Side-chain variants of a minibinder against a Bacillota methyltransferase domain

The surface covered by the binder lay on a methyltransferase domain-containing protein from Bacillota and consisted mainly of loops, with contributions from strands and helices. It presented tyrosine and phenylalanine rings interspersed with charged and polar side chains, along with a glycine-rich stretch of backbone. All structures and binding outcomes described here were predicted computationally, and none was measured.

Target sequence: MKKVVYDKHYQNENYFGKPYSGLVDFFSNYEPKCRVLDLGCGQGRDSLVLARMGYQVTGVDISSVGISQMNRTAALENLAVRGIIGDVYTYRIDESYDMVLLDSMFHFYTKDRKKEKELLLRILSELKTDGVLCNFMQKGQEREKYYEKILAESGHQLVTIVEGYTEYLEFADAFHMHIVKKI

Starting sequence of the 90-residue minibinder: MEDKTLEELKAMSQQGKMYYAAYMFRAIRAGEKVSAASARALIQMIMEDLDDDSMKEDADGITDESLKDPAFAKKIRKHISRFIIKFGPK

Computed backbone of the complex, before any changes:
Amino acid sequence: MKKVVYDKHYQNENYFGKPYSGLVDFFSNYEPKCRVLDLGCGQGRDSLVLARMGYQVTGVDISSVGISQMNRTAALENLAVRGIIGDVYTYRIDESYDMVLLDSMFHFYTKDRKKEKELLLRILSELKTDGVLCNFMQKGQEREKYYEKILAESGHQLVTIVEGYTEYLEFADAFHMHIVKKI
Amino acid sequence: MEDKTLEELKAMSQQGKMYYAAYMFRAIRAGEKVSAASARALIQMIMEDLDDDSMKEDADGITDESLKDPAFAKKIRKHISRFIIKFGPK
Repeated sequence: MKKVVYDKHYQNENYFGKPYSGLVDFFSNYEPKCRVLDLGCGQGRDSLVLARMGYQVTGVDISSVGISQMNRTAALENLAVRGIIGDVYTYRIDESYDMVLLDSMFHFYTKDRKKEKELLLRILSELKTDGVLCNFMQKGQEREKYYEKILAESGHQLVTIVEGYTEYLEFADAFHMHIVKKI
Repeated sequence: MEDKTLEELKAMSQQGKMYYAAYMFRAIRAGEKVSAASARALIQMIMEDLDDDSMKEDADGITDESLKDPAFAKKIRKHISRFIIKFGPK
């Protein structure tokens, strides 16, 4: 009974794929393990994986169902994950976080560009000095140009740690991976 | 795979839409026979949910014959995956 229930939840969590290999490679090799804010964490795909690597993770998402599922899994596995039901567009970032993870938070479709730009600028402003921003979004020339323009016009000093592409293997799609340190 | 009309797809829960989209993606990738009408209805729903008609020419071009073309099938799969990535569980 207990094993069957766990397997069912695990299968549901991976039906849409596993974390990107580039994400896993970066975080697994990064030291020291630190405090990560996963904005838009959903059911905790990334948050749970990072916690299993030794990170202390706070996940924020509007979905109470997603947060409950993540917190339940974290409790069962005794992981350092805290899920918060919240609106990422109003959640304030304090200096307790060493890294902010943004996975599939930005799409920059025409109707979403204004609100997503405003969110990205606020996150950059609130990120502490020496804080790290980790962004993963679908590969796309116009999307990437728009994202790069926002960073360039933000007025913040950012040093690129990683820039490249990683694969979303389940659906054969490429994701832009951009990891920067605020100086 | 169960055939769906546009009306039936729009009436599904978001979770149902995501599972159907993933199923269709996998069926097309595997070269399984899928209803062209159902694939077209799915792309039409995706256009409406994204409020983005850039896929219209591709949707109009979906037929049993066009889905046999690997390049076109790949284009249809890309539309499905973009929908899943934006709205699917994370």

Each variant carried one edit and was compared with the reference, meaning the best design up to that point, initially the starting sequence.

The edit I84V shortened an isoleucine in binder helix 5 that rested against target F16 and F171. It was expected to leave binding about as it was. Valine reached both rings, suggesting that a slightly smaller branched side chain served equally well. The edit was not kept.

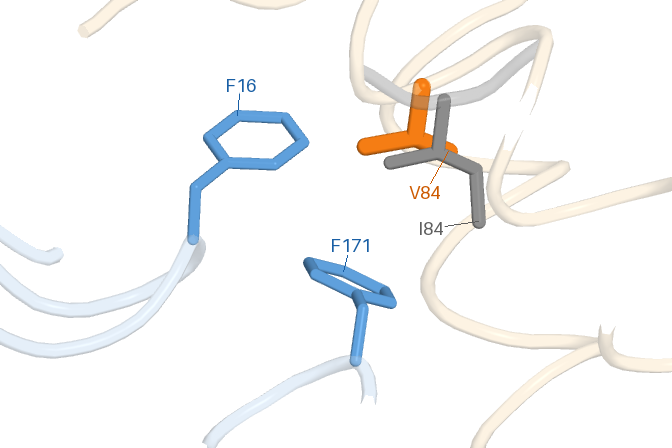
Close-up of I84V, with the old side chain in gray, the new one in orange and target F16 and F171 in blue. Each close-up shows one of several predicted models, with close polar atoms joined by dashes; some don't hold up in repeat predictions, and the text doesn't count them.

Also in helix 5, K86R replaced a lysine that lay against target H107 and Y109 and formed a salt bridge with target D112. Carrying K86R, the binder was predicted to bind much like the reference. Arginine preserved these interactions, as might be anticipated for another long, positive side chain, and binder K90 gained contact with target C41. The reference was unchanged.

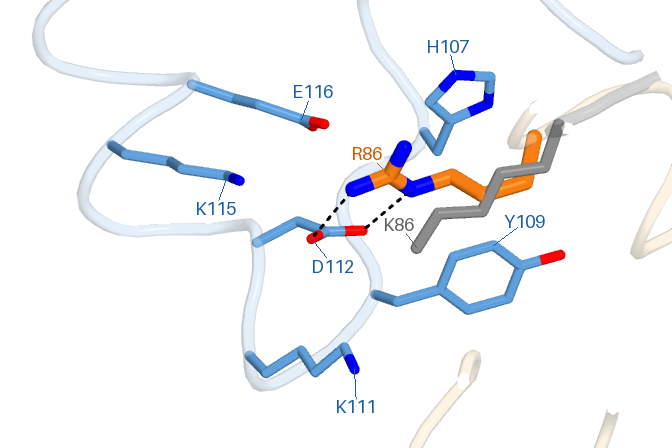
The K86R edit, with target residues including H107, Y109 and D112.

In binder helix 2, M18S substituted a small polar residue for a methionine that touched target F16. Modelled engagement of the target by this variant intensified. Serine still touched F16, so the contacts did not explain the gain, although the bulk of methionine appeared unnecessary. M18S was carried forward.

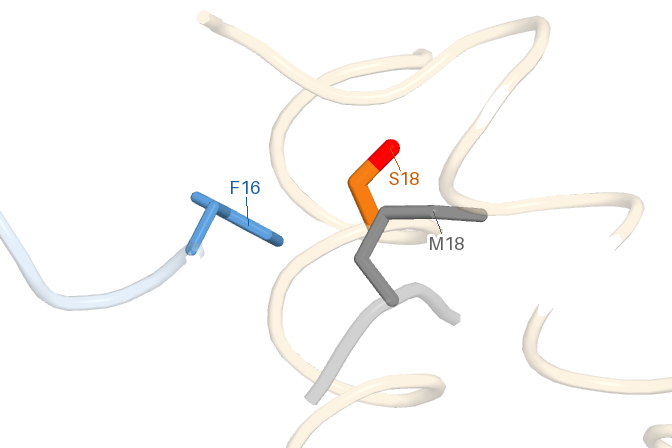
The M18S edit beside target F16.

The edit Q15S altered a helix 2 glutamine that had no persistent contact with the target. For this variant, predicted binding remained essentially unchanged. Serine likewise found no stable partner, consistent with a position that contributed little to the interface, and the edit was not kept.

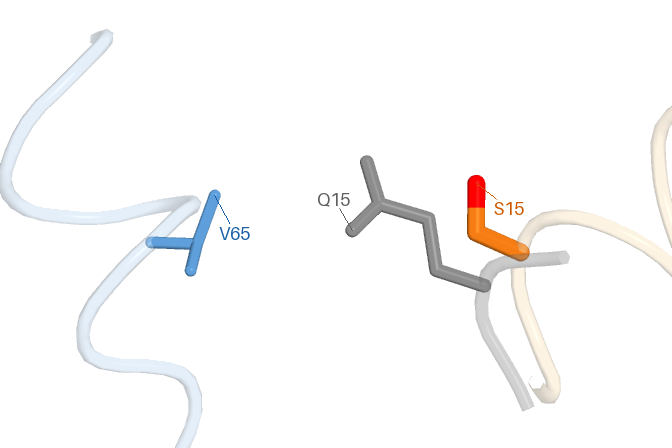
The Q15S edit, shown with target V65.

In the binder's C-terminal loop, P89S replaced a proline that sat against target F16 and Q43. With the binder so modified, its computed affinity fell. Serine only grazed target F16, G42 and Q43, and the binder shifted: its S81 and I85 met target F171, while its S18 and Y19 left target F16 and Y19 lost a backbone hydrogen bond to target Y15. Proline restricts backbone motion and may have held the loop in a shape that helped seat the binder. It was retained.

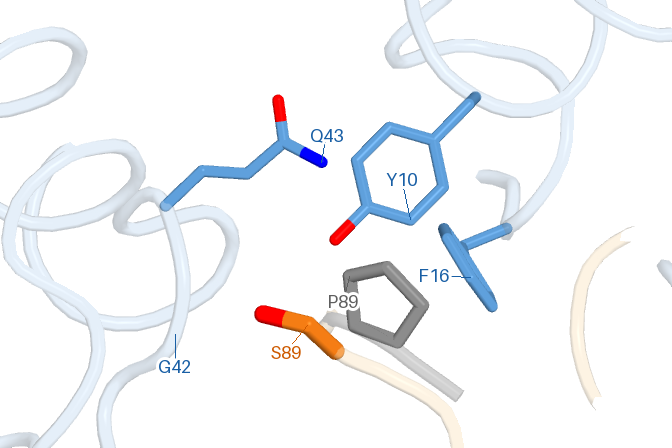
The P89S edit among target Y10, F16, G42 and Q43.

The edit F25L exchanged a helix 2 phenylalanine, which lay against target F171, for leucine. Binding under F25L was predicted to be impaired. Leucine still reached F171, but binder L50 lost contact with target Y109. A branched aliphatic group may have matched the target ring less well than another ring did. The edit was discarded.

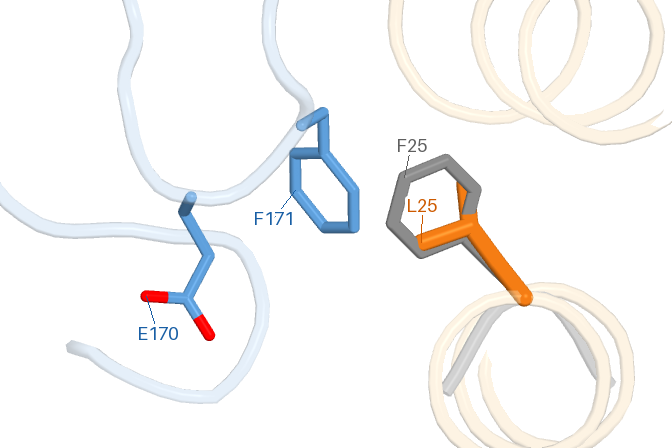
The F25L edit beside target E170 and F171.

At the same position, F25M offered target F171 a flexible methionine in place of the phenylalanine. This edit was expected to weaken binding. Methionine maintained the F171 contact, while binder I85 parted from target D173. Together with the leucine result, this suggested that hydrophobicity alone could not substitute for a flat aromatic face, and F25 stayed.

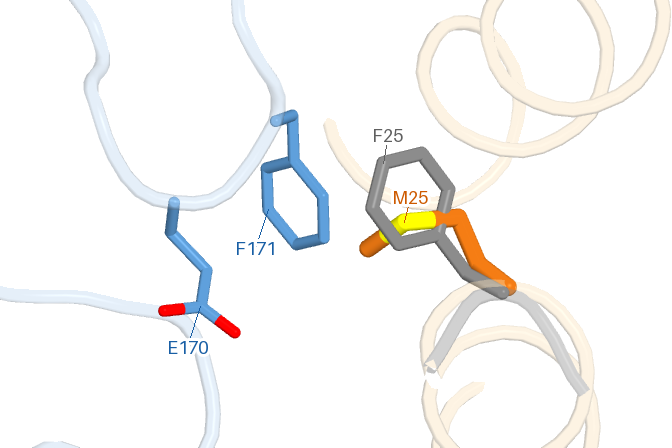
The F25M edit beside target E170 and F171.

The edit R26G removed a helix 2 arginine that leaned on target Y15, hydrogen-bonded to its backbone and formed a salt bridge with target E170. Carrying R26G, the binder was predicted to bind far worse than the reference. No reliable bound arrangement emerged, so new contacts could not be assigned. Loss of the arginine's interactions was a likely cause, perhaps compounded by the tendency of glycine to destabilize helices. The edit was dropped.

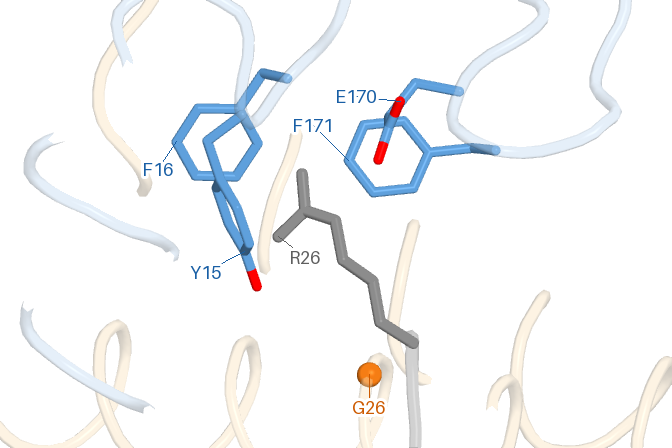
The R26G edit, shown with target Y15, F16, E170 and F171.

In helix 5, I84W introduced tryptophan where isoleucine contacted target F16 and F171. Modelled engagement of the target waned sharply, and the binder could not be placed with confidence. Since valine had been tolerated, the large indole ring probably exceeded the room available beside the two phenylalanines. Isoleucine was retained.

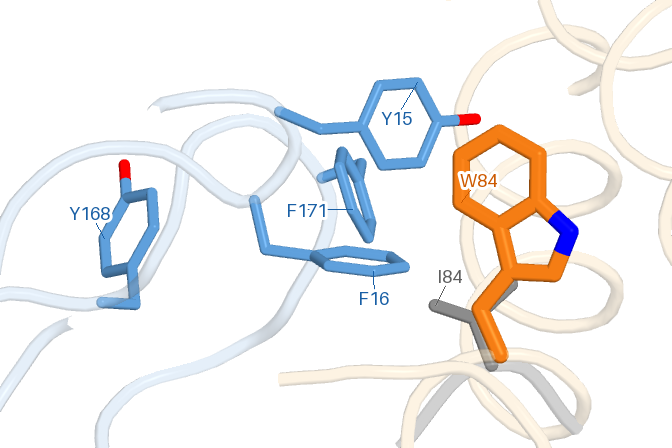
The I84W edit, shown with target Y15, F16, Y168 and F171.

The neighbouring edit I85V trimmed an isoleucine that met the target's strand residues Q138, Y168, D173 and F175. For this variant, predicted binding improved. Valine kept Q138, Y168 and F175 but no longer touched D173. It may have fitted the aromatic surface without pressing a nonpolar group against a carboxylate, which favors water or polar partners. I85V joined M18S in the reference.

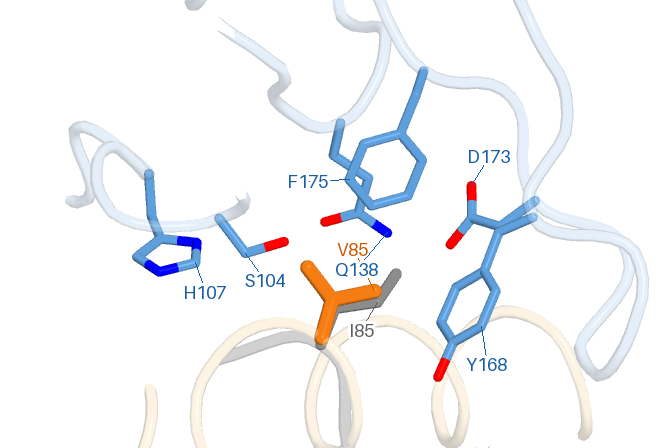
The I85V edit, with target residues including Q138, Y168, D173 and F175.

The edit F25A reduced the helix 2 side chain facing target F171 to a methyl group. Through this modification, the binder's computed affinity fell. Alanine remained in contact with F171, and binder S81 and K90 gained contacts with target F171 and C41, respectively, whereas binder R82 lost its hydrogen bond and packing with target Y109. As with leucine and methionine, the missing ring was the likeliest cause. The edit was not kept.

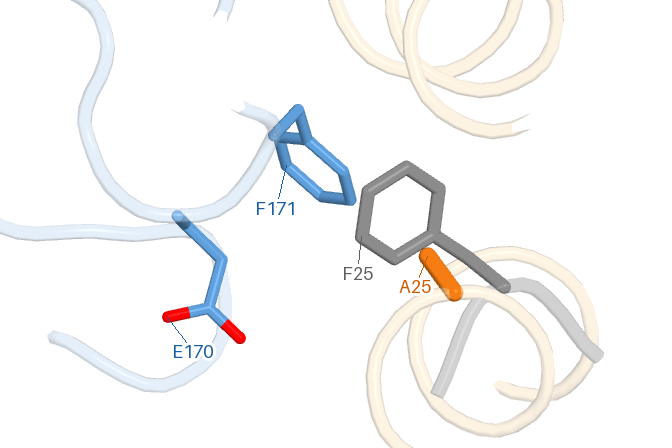
The F25A edit beside target E170 and F171.

In helix 5, R82S replaced the arginine that lay against target Y109 and hydrogen-bonded to it. Binding under R82S was predicted to be improved. Serine formed a hydrogen bond with target Q138 instead, and binder K78 came into contact with target D173. The shorter side chain may have let this helix settle more favorably against the target's strands. R82S was carried forward with M18S and I85V.

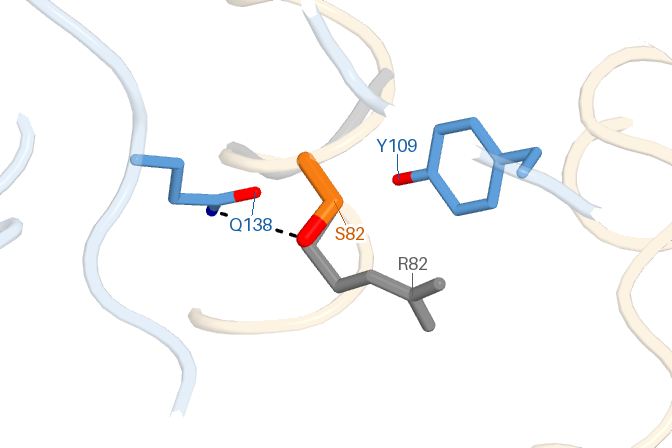
The R82S edit, shown with target Y109 and Q138.

The edit R26L put leucine in place of the helix 2 arginine, which in this reference touched target Y15 and F171, bonded to the Y15 backbone and paired with target E170. It was expected to weaken binding greatly. Leucine kept only nonpolar contact with Y15, and binder S18 separated from target F16. Because leucine suits helices, the result pointed to the arginine's reach and polar interactions more than to helix stability. The edit was discarded.

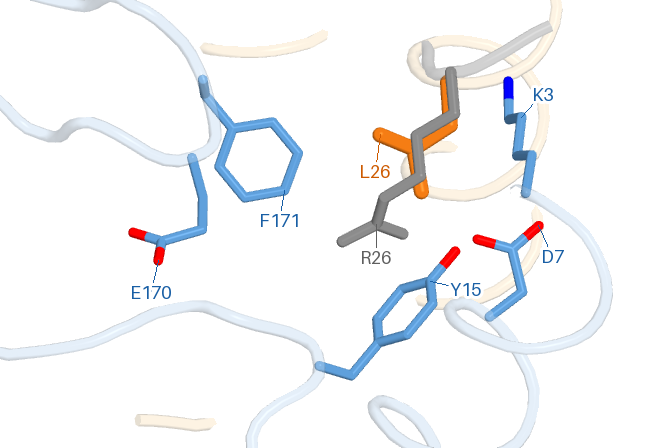
The R26L edit, with target residues including Y15, E170 and F171.

With R26I, a beta-branched isoleucine replaced the same arginine spanning target Y15, E170 and F171. Carrying this edit, the binder was predicted to bind far worse than the reference. Isoleucine merely brushed target Y6, Y10 and Y15. Binder S18 and Y19 lost target F16, and Y19 also lost target Y15, although binder Y23 and S81 picked up target Y6 and F171, respectively. Helix 2 appeared to sit differently without the salt bridge and backbone hydrogen bond, and arginine was retained.

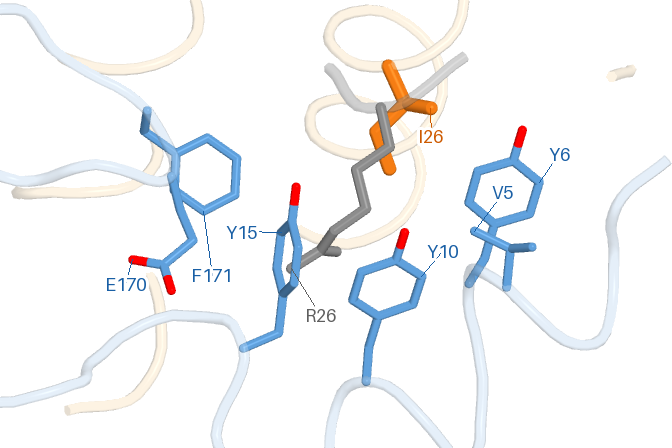
The R26I edit, with target residues including Y6, Y10, Y15 and E170.

In helix 5, S81L replaced a serine that hydrogen-bonded to target D173. Modelled engagement of the target by this variant waned. Leucine contacted target Y168, F171 and D173, but the hydrogen bond was gone and binder V85 lost target Y168. The added bulk probably covered the carboxylate without offering it a polar partner, and may have crowded V85. Serine was kept.

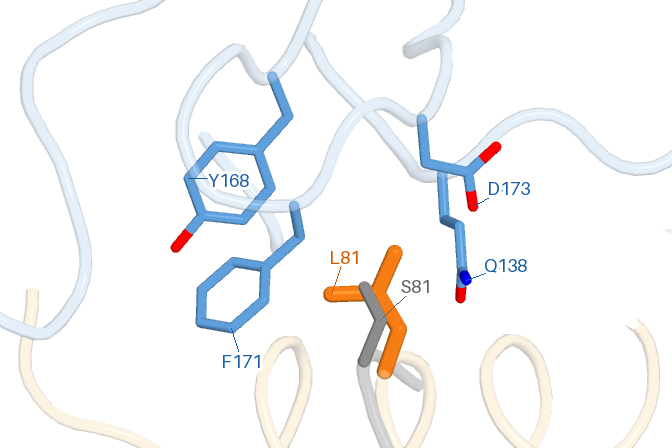
The S81L edit among target Q138, Y168, F171 and D173.

The edit K78R exchanged a helix 5 lysine resting on target D173 for arginine. For this variant, predicted binding stayed about the same. Arginine formed a salt bridge with D173, touched target Q138 and hydrogen-bonded to the backbone of target K139, but it also approached the positively charged target R143. Repulsion may have offset the new interactions, and the edit was not adopted.

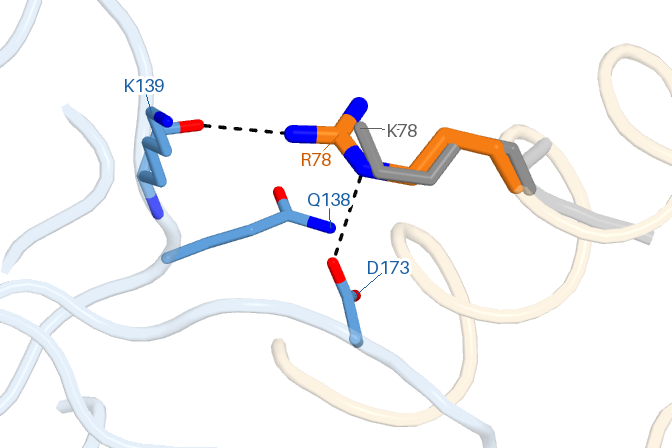
The K78R edit beside target Q138, K139 and D173.

The best design overall was M18S/R82S/I85V. It was predicted to bind far better than the starting design, and its interface was modelled with confidence.

Final sequence: MEDKTLEELKAMSQQGKSYYAAYMFRAIRAGEKVSAASARALIQMIMEDLDDDSMKEDADGITDESLKDPAFAKKIRKHISSFIVKFGPK

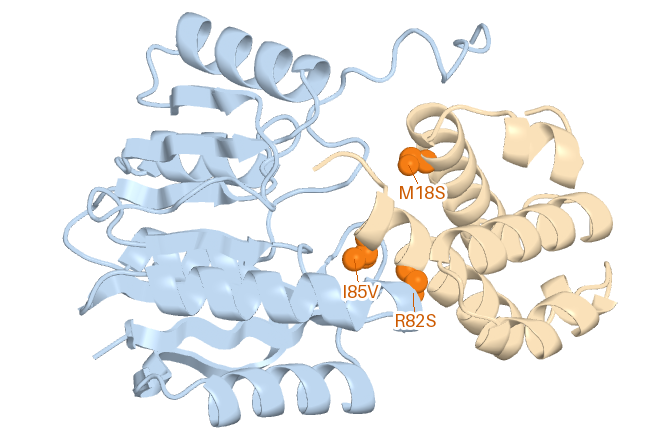
The whole final complex, with the target in pale blue, the binder in pale orange and the side chains changed by M18S/R82S/I85V as orange spheres.

The predictions favored a binder that engaged this target chiefly through helices 2 and 5. In helix 2, they called for arginine at position 26, linking the target's Y15 backbone and E170, and for phenylalanine at 25 against target F171, with serine preferred to methionine at 18. In helix 5, they favored compact hydrophobic residues on the target's rings: isoleucine or valine at 84 against F16 and F171, and valine at 85 against Y168 and F175. Serines at binder positions 81 and 82 supplied hydrogen bonds to target D173 and Q138, while either lysine or arginine served at 78 and 86, opposite target D173 and D112. Proline was preferred to serine at binder position 89. The changes most strongly disfavored in the binder were glycine or an aliphatic residue at 26 and tryptophan at 84, followed by loss of the ring at 25, leucine at 81 and serine at 89.